Scientist: A cysteine flanked by aromatic side chains marks this site on our target, peptide-methionine (S)-S-oxide reductase from Photobacterium.

The target sequence is MMKTQQLGFSGSCYWCMEAVFQSLEGVISAEQGWMNALNDTECYEAVLVEYDPLKITVDTLVGVHLHTHHCTSEHALRSRYPSVVYAFTEPQRLRAMEALNLHQADFGDPLLTRVQGAGTFISCEDEKQNYFFSHPNRPFCEGQIMPKLQILLARYSTHVSAGKRRLIEQFQEQSTTMKKGGSDDPPK

The starting design, a helical minibinder of 66 residues, is SEIEEIKEAVKEAKEGLKKDGSKEGIEEALKIFDKAIDLFEEEGDFDSLEEVKDWFFILLEALDSQ

The two are predicted to dock like this:
Amino acid sequence: MMKTQQLGFSGSCYWCMEAVFQSLEGVISAEQGWMNALNDTECYEAVLVEYDPLKITVDTLVGVHLHTHHCTSEHALRSRYPSVVYAFTEPQRLRAMEALNLHQADFGDPLLTRVQGAGTFISCEDEKQNYFFSHPNRPFCEGQIMPKLQILLARYSTHVSAGKRRLIEQFQEQSTTMKKGGSDDPPK
Amino acid sequence: SEIEEIKEAVKEAKEGLKKDGSKEGIEEALKIFDKAIDLFEEEGDFDSLEEVKDWFFILLEALDSQ
């Protein structure tokens, strides 16, 4: 029917990136794992994104990534989570570089994000996949992932799939209900 | 064991942050959490991995706000 394409992303924990990309209309799958750049041996936490280019563009995927991780912060531990877009083809590489140039205006500091050729992707075990959407009530999901999904709902609302929007809103309501249940003070 | 040692080091680092929340204290704790992430990933200690990753990103956020 249609041809799909792949891009890889690093920049934060693969649980976070998995949930972010899984939420987007046009993303067929987002798989957590470990990836290196072409001609490099060091692998880092990454997500491999399979997408329909008729439904979502490289520019949008890159923009989502940039706005859902700390892409301008340089610190001693940046080396654990390098900010990278992994391109599988030369046209993708050029489009990703254009996206970085375009989105730079959204940030007050220079982007640290680089576009590199994709090397090898090593998928995490099947049991680790679908981390957020299978277990959304855990502290990491509430503390680290849900805030990123709120950025999607606010900034990329037209790109969030209807199904995932419904799930995110449902999980948010369940979390709020559990936290508010213990604060019923009577009125004076 | 190495797992038991790192779990103790993580516990001590968390307690240390209550006393010293300076940039240097945060960086020291991050080095310990960095090692812990690798070990918990290798061992498949998923619950410990989730907790230490949460602390790791909280501290990174604190450094980024400097």
């Amino acid at each position: 029917m249609m041809k799909t394409q792949q891009l890889g992303f690093s920049g934060s924990c693969y649980w976070c990136m998995e949930a972010v990309f899984q939420s987007l209309e046009g993303v067929i799958s987002a798989e957590q794992g470990w990836m290196n750049a072409l001609n490099d041996t060091e692998c880092y936490e990454a997500v491999l994104v399979e997408y329909d280019p008729l439904k979502i563009t490289v520019d949008t995927l890159v923009g989502v990534h940039l706005h859902t991780h700390h892409c301008t912060s340089e610190h001693a531990l940046r080396s654990r989570y390098p900010s990278v877009v992994y391109a599988f083809t030369e046209p993708q590489r050029l489009r990703a570089m254009e996206a970085l140039n375009l989105h730079q205006a959204d940030f007050g500091d220079p982007l640290l994000t680089r576009v590199q050729g994709a090397g090898t992707f090593i998928s995490c075990e099947d049991e680790k996949q679908n981390y957020f959407f299978s277990h959304p009530n855990r502290p990491f999901c509430e503390g680290q992932i849900m805030p990123k999904l709120q950025i999607l709902l606010a900034r990329y609302s037209t790109h969030v799939s209807a199904g995932k929007r419904r799930l995110i809103e449902q999980f948010q309501e369940q979390s709020t209900t559990m936290k508010k249940g213990g604060s019923d003070d009577p009125p004076k | 064991s190495e797992i038991e040692e790192i779990k103790e080091a993580v516990k001590e680092a968390k307690e240390g942050l209550k006393k010293d929340g300076s940039k240097e204290g945060i960086e020291e704790a991050l080095k310990i959490f960095d090692k812990a992430i690798d070990l918990f990933e290798e061992e498949g200690d998923f619950d410990s991995l989730e907790e230490v990753k949460d602390w790791f990103f909280i501290l990174l956020e604190a450094l980024d706000s400097q």

Colleague: That cysteine is the target's Cys13, which faces the binder's third helix. All structures and effects on binding here are model predictions, with no experiment behind them. Each candidate is compared with the parent sequence, the best binder up to that point.

Scientist: What does p.Ile6Ala do in the binder's first helix?

Colleague: It is predicted to improve binding and joins the parent sequence. Neither side chain has a stable target contact, so nothing local explains this. Elsewhere, binder Leu60 shifts from target His75 to Arg78, with which binder Asp64 gains a salt bridge, suggesting an indirect effect.

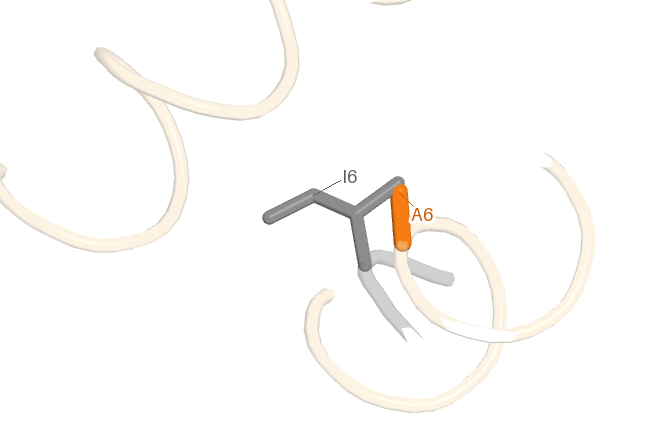
The p.Ile6Ala site, with the old side chain gray and the new one orange; target residues, blue in close-ups, are too distant to appear here. Only one of the repeated predictions is pictured each time, with dashes for its possible hydrogen bonds; a bond that most other predictions lack is treated as absent in the text.

Scientist: How about p.Lys18Gln + p.Phe46Tyr + p.Trp55Leu?

Colleague: Predicted affinity is essentially unchanged, and the parent sequence stays. Either ring at binder position 46 rests against target Lys128. Leucine gives up binder Trp55's contacts with the target loop from Asp184 to Pro187, which therefore seem dispensable unless the other mutations compensate.

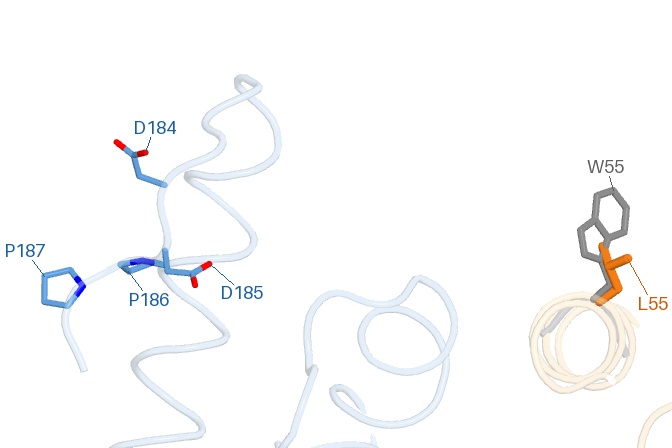
The p.Trp55Leu mutation beside target Asp184, Asp185, Pro186 and Pro187.

Scientist: And p.Asp34Tyr + p.Ile58Phe + p.Leu63Ser?

Colleague: A large predicted loss. Binder Tyr34 touches target Arg80 but lacks the aspartate's salt bridge, and binder Ser63 no longer reaches target His75. Binder Phe58 spreads further around target Pro186. Losing the charge pair may matter, though the mutations are not separated.

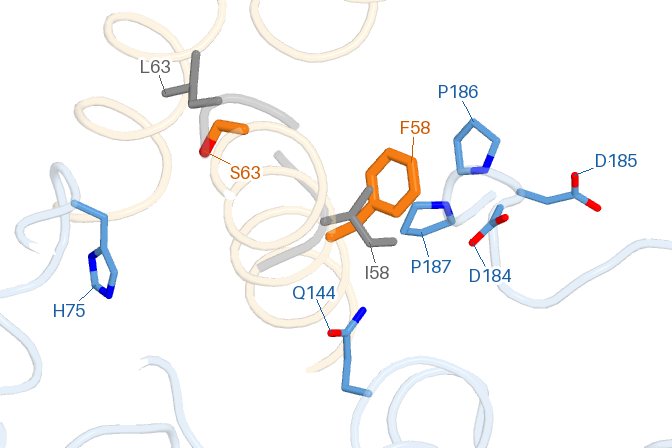
Mutations p.Ile58Phe + p.Leu63Ser with target His75, Gln144 and Asp184 through Pro187.

Scientist: What happens with p.Phe46Trp + p.Leu49Lys + p.Phe56Asp + p.Phe57Leu, all in helix three?

Colleague: Predicted affinity is much lower, and no reliable bound structure emerges. In the parent sequence, Leu49 lies against target Trp15, while binder Phe56 and Phe57 meet target Tyr81. Putting charges against these aromatic surfaces is plausibly costly.

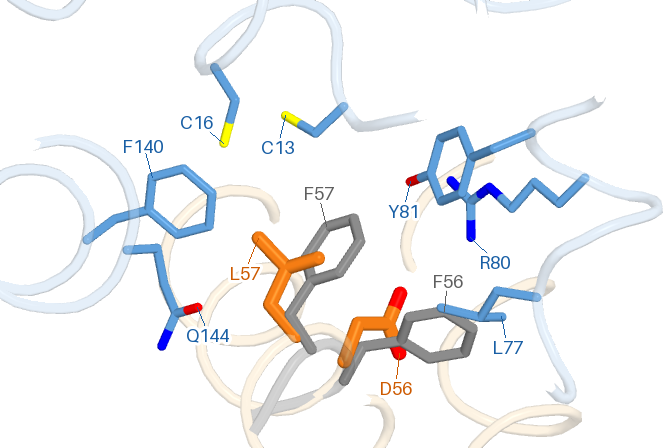
Mutations p.Phe56Asp + p.Phe57Leu near target Cys13, Leu77, Tyr81 and Phe140.

Scientist: In the same helix, what about p.Leu49Phe + p.Lys53Trp + p.Asp54Tyr + p.Leu60Tyr?

Colleague: That is predicted to impair binding severely. The binder cannot be placed with confidence, so its new contacts are unknown. Its Lys53 normally fits among target Cys13, Trp15 and Phe140 and pairs with target Glu45. Tryptophan cannot supply that charge, and four added aromatics may crowd the interface.

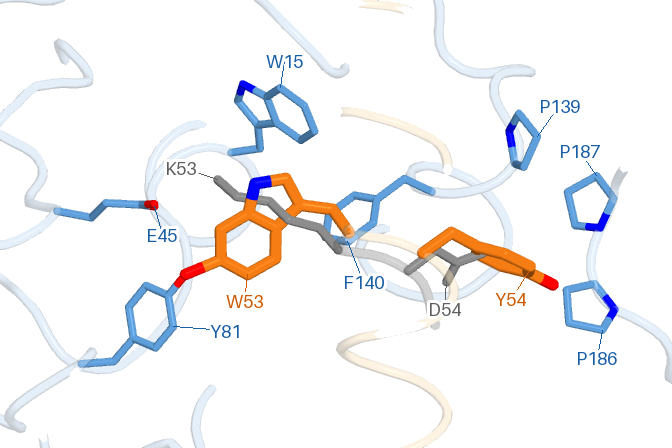
Mutations p.Lys53Trp + p.Asp54Tyr amid target Trp15, Glu45, Pro139 and Phe140.

Scientist: What does p.Asp34Glu do alone, in helix two?

Colleague: It brings a large predicted loss. The salt bridge to target Arg80 survives, but the backbone hydrogen bond goes, as does binder Ile37's contact with that arginine. Binder Leu60 and Asp64 also leave target Arg78. The extra methylene may disturb the geometry despite preserving the charge.

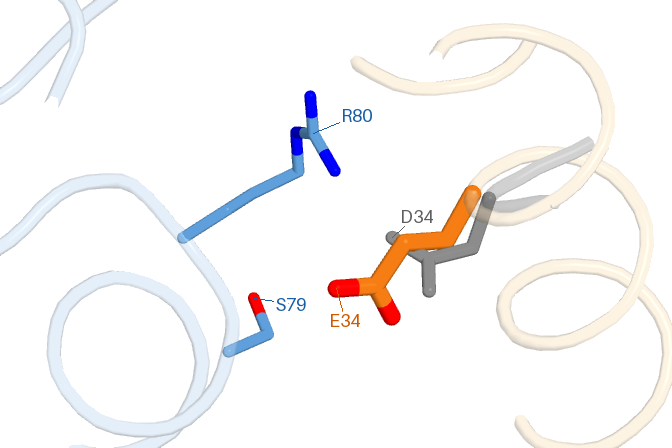
The p.Asp34Glu mutation next to target Ser79 and Arg80.

Scientist: How does p.Glu41Asp + p.Lys53Phe + p.Phe57Tyr + p.Asp64Leu fare?

Colleague: Its predicted affinity is far lower. Binder Phe53 keeps the lysine's packing partners but loses the salt bridge to target Glu45, and binder Leu64 forfeits the one to target Arg78. New links, from binder Asp41 to target Lys128 and from binder Tyr57 to the target's Cys13 backbone, apparently cannot compensate.

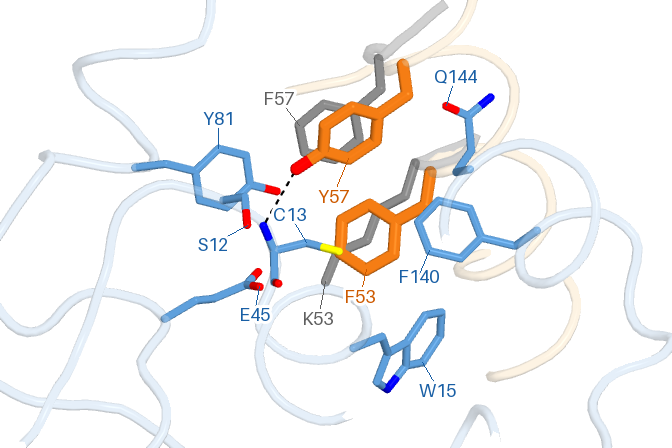
Mutations p.Lys53Phe + p.Phe57Tyr with target Cys13, Trp15, Glu45 and Phe140.

Scientist: And p.Ile32Val, in helix two?

Colleague: Predicted binding is about the same, so the parent sequence is retained. Neither residue makes lasting contact with the target, which probably explains why removing a carbon matters little.

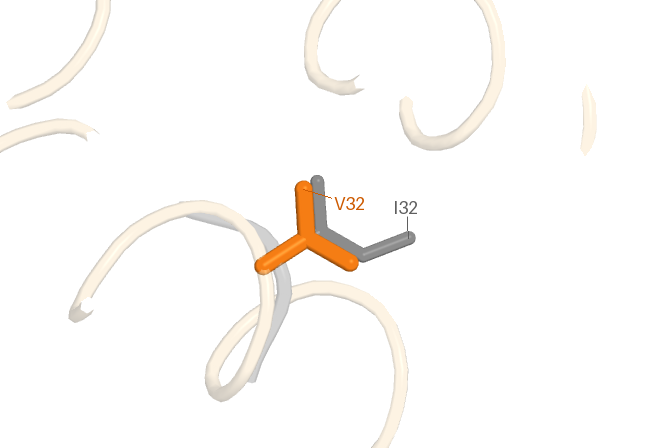
The p.Ile32Val site, with no target residue near enough to draw.

Scientist: What comes of p.Glu41Tyr + p.Glu50Phe + p.Lys53Met + p.Trp55Ser?

Colleague: A steep predicted loss, without a trustworthy complex. In the parent sequence, Glu41 hydrogen-bonds to target Tyr14, while binder Glu50 hydrogen-bonds to target Tyr131 and pairs with target Arg138. Removing both carboxylates along with binder Lys53 probably strips away interactions that orient the helices.

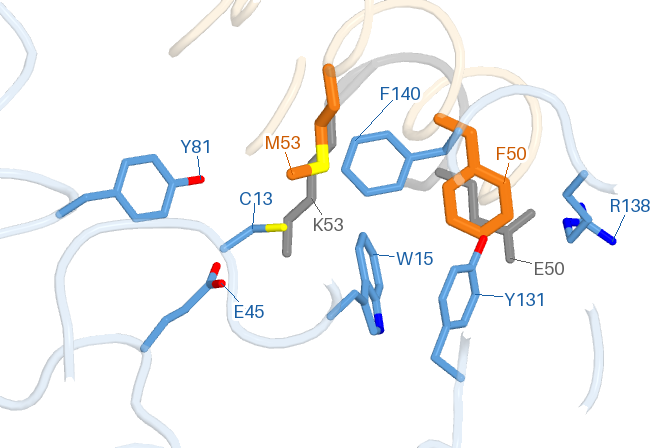
Mutations p.Glu50Phe + p.Lys53Met beside target Trp15, Glu45, Tyr131 and Arg138.

Scientist: What about p.Glu27Gln + p.Lys53Ala + p.Phe56Tyr + p.Phe57Ile?

Colleague: This candidate is predicted to impair binding greatly, and its placement is uncertain. Binder Lys53 and Phe57 both cover target Cys13 and Phe140, so smaller replacements could leave a hollow there, with target Glu45 also missing its partner.

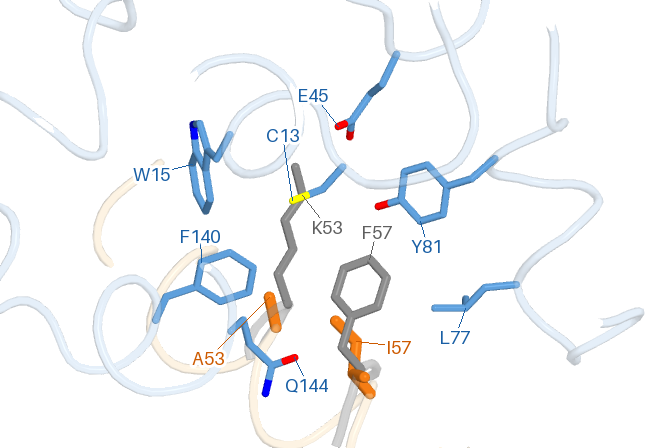
Mutations p.Lys53Ala + p.Phe57Ile among target Cys13, Glu45, Tyr81 and Phe140.

Scientist: And p.Glu27Asp + p.Leu49Gln + p.Glu50Val?

Colleague: Predicted affinity is much lower, with no dependable structure to inspect. Binder position 27 is peripheral, whereas Leu49 and Glu50 both touch target Trp15. Glutamine offers that ring a more polar neighbour, and valine cannot pair with target Arg138; either could contribute.

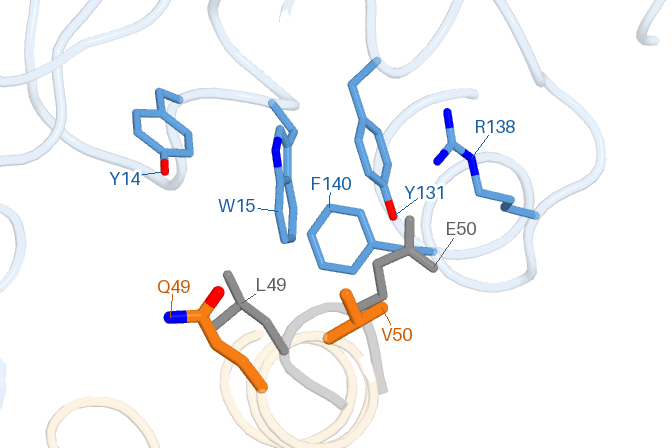
Mutations p.Leu49Gln + p.Glu50Val near target Trp15, Tyr131 and Arg138.

Scientist: What is the effect of p.Ile37Asp, in helix two?

Colleague: A large predicted loss. Binder Ile37 lies against target Arg80; aspartate adds a salt bridge there but also sits near the negative target Glu45, while binder Leu30 loses target Leu77. Repulsion and poorer nonpolar packing may outweigh the new attraction.

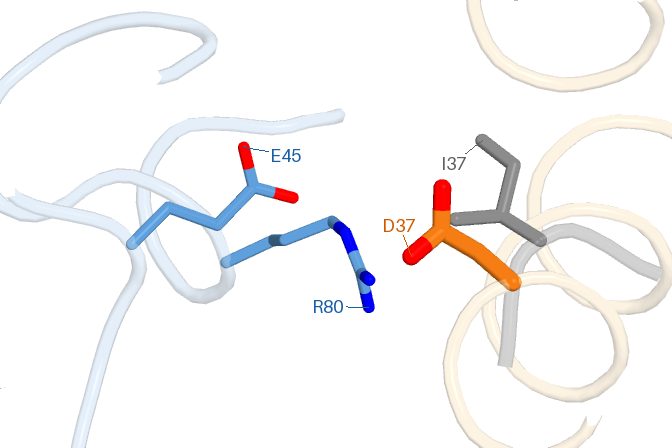
The p.Ile37Asp mutation with target Glu45 and Arg80.

Scientist: How about p.Lys14Arg + p.Ile37Tyr + p.Phe57Ser + p.Glu61Met?

Colleague: These are predicted to impair binding sharply, leaving the bound arrangement unresolved. Serine removes binder Phe57's ring from target Cys13, Tyr81 and Phe140, and methionine is ill suited to replace binder Glu61's hydrogen bond with target His70. Both are plausible causes.

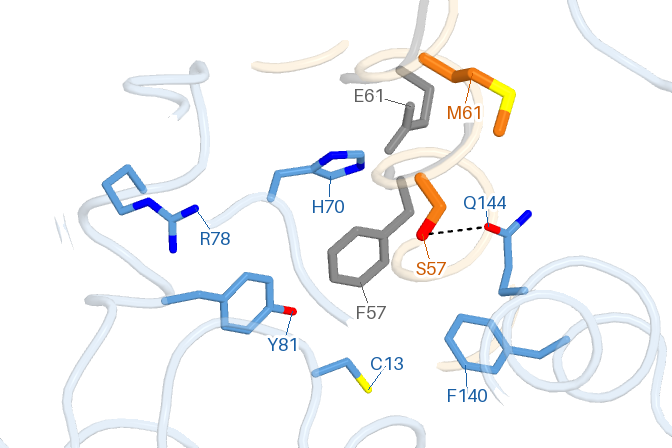
Mutations p.Phe57Ser + p.Glu61Met alongside target Cys13, His70, Tyr81 and Phe140.

Scientist: What does p.Ile58Ser + p.Ala62Leu + p.Asp64Glu do, toward the end of helix three?

Colleague: Predicted affinity is higher, and all three enter the parent sequence. Binder Ser58 still touches target Pro186 and adds a hydrogen bond to target Gln144, while binder Leu62 newly reaches target Pro187. The longer Glu64 keeps the salt bridge to target Arg78 and engages target His70, Ser73 and His75. Any of these could help.

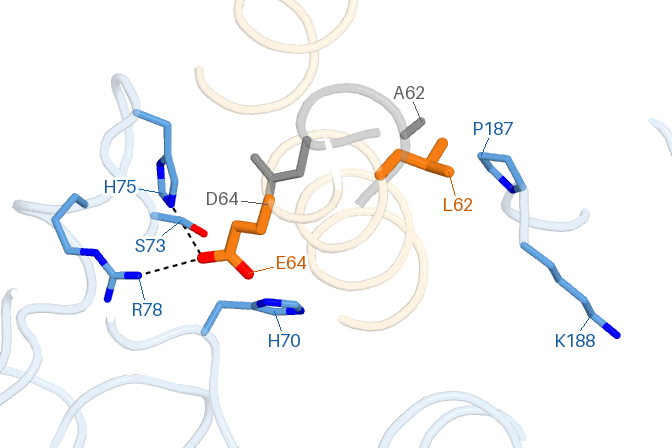
Mutations p.Ala62Leu + p.Asp64Glu with target His70, Ser73, His75, Arg78 and Pro187.

Scientist: And p.Lys53Phe by itself?

Colleague: The predicted loss is large. The ring still meets target Trp15 and Phe140 and trades target Cys13 for Tyr14, but the salt bridge to target Glu45 disappears. This isolated change suggests that the pocket wants both lysine's slender hydrocarbon chain and its positive tip.

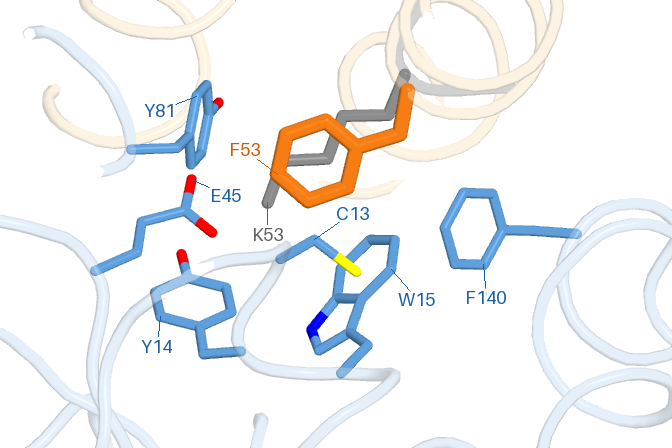
The p.Lys53Phe mutation among target Cys13, Tyr14, Trp15, Glu45 and Phe140.

Scientist: What about p.Glu27Leu + p.Asp54Tyr + p.Leu59Ala + p.Glu61Asp?

Colleague: A predicted gain, making this the parent sequence. Binder Tyr54 gives up the aspartate's hydrogen bonds to target Gln144 for broad packing across target Pro139, Phe140, Gly143, Gln144 and Pro186, a surface suited to a flat ring. Binder Asp61 keeps a hydrogen bond to target His70 and adds one to Gln144. Binder Leu27 makes no stable contact, and Ala59 loses target Pro187. Since p.Asp54Tyr also appears in an earlier large predicted loss, the accompanying mutations seem to matter.

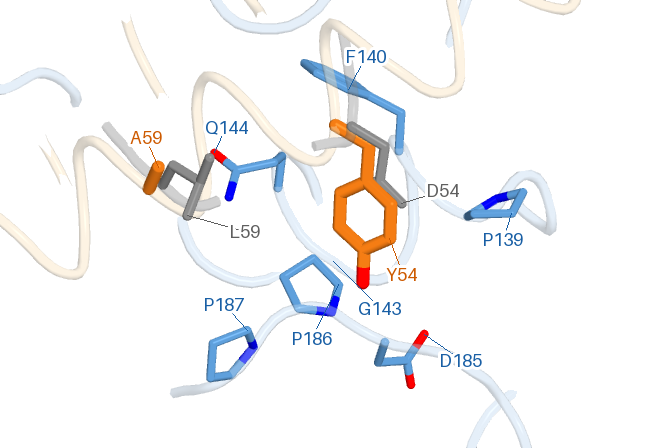
Mutations p.Asp54Tyr + p.Leu59Ala near target Pro139, Phe140, Gln144, Pro186 and Pro187.

Scientist: Which design is best overall?

Colleague: That one, with far higher predicted affinity than the start and a confidently modelled interface. It carries p.Ile6Ala + p.Glu27Leu + p.Asp54Tyr + p.Ile58Ser + p.Leu59Ala + p.Glu61Asp + p.Ala62Leu + p.Asp64Glu.

Its sequence is SEIEEAKEAVKEAKEGLKKDGSKEGILEALKIFDKAIDLFEEEGDFDSLEEVKYWFFSALDLLESQ

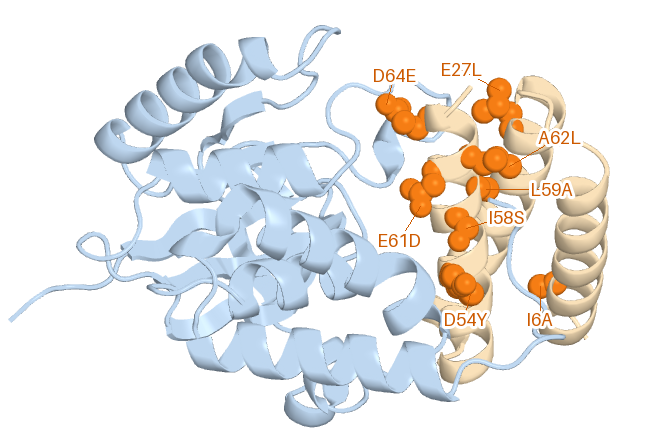
The whole final complex, target pale blue and binder pale orange, with side chains that differ from the start as orange spheres.

Scientist: So what does this target want from a binder?

Colleague: Single mutations give the clearest guidance. The predictions favor lysine at binder position 53, reaching past target Cys13 to Glu45, and a short aspartate at 34 and nonpolar isoleucine at 37, both facing target Arg80.

Grouped mutations suggest, less firmly, keeping binder Phe56 and Phe57 against target Tyr81, and binder Glu50 against target Trp15, Tyr131 and Arg138. Around that core, the predictions favor combinations with an aromatic residue at binder position 54, small hydrogen-bonding side chains at 58 and 61 near target Gln144, and glutamate at 64 beside target His70 and Ser73.

They disfavor phenylalanine at binder position 53, a longer acid at 34, a negative charge at 37, and combinations that shrink the central aromatic side chains or put charges into the nonpolar contacts.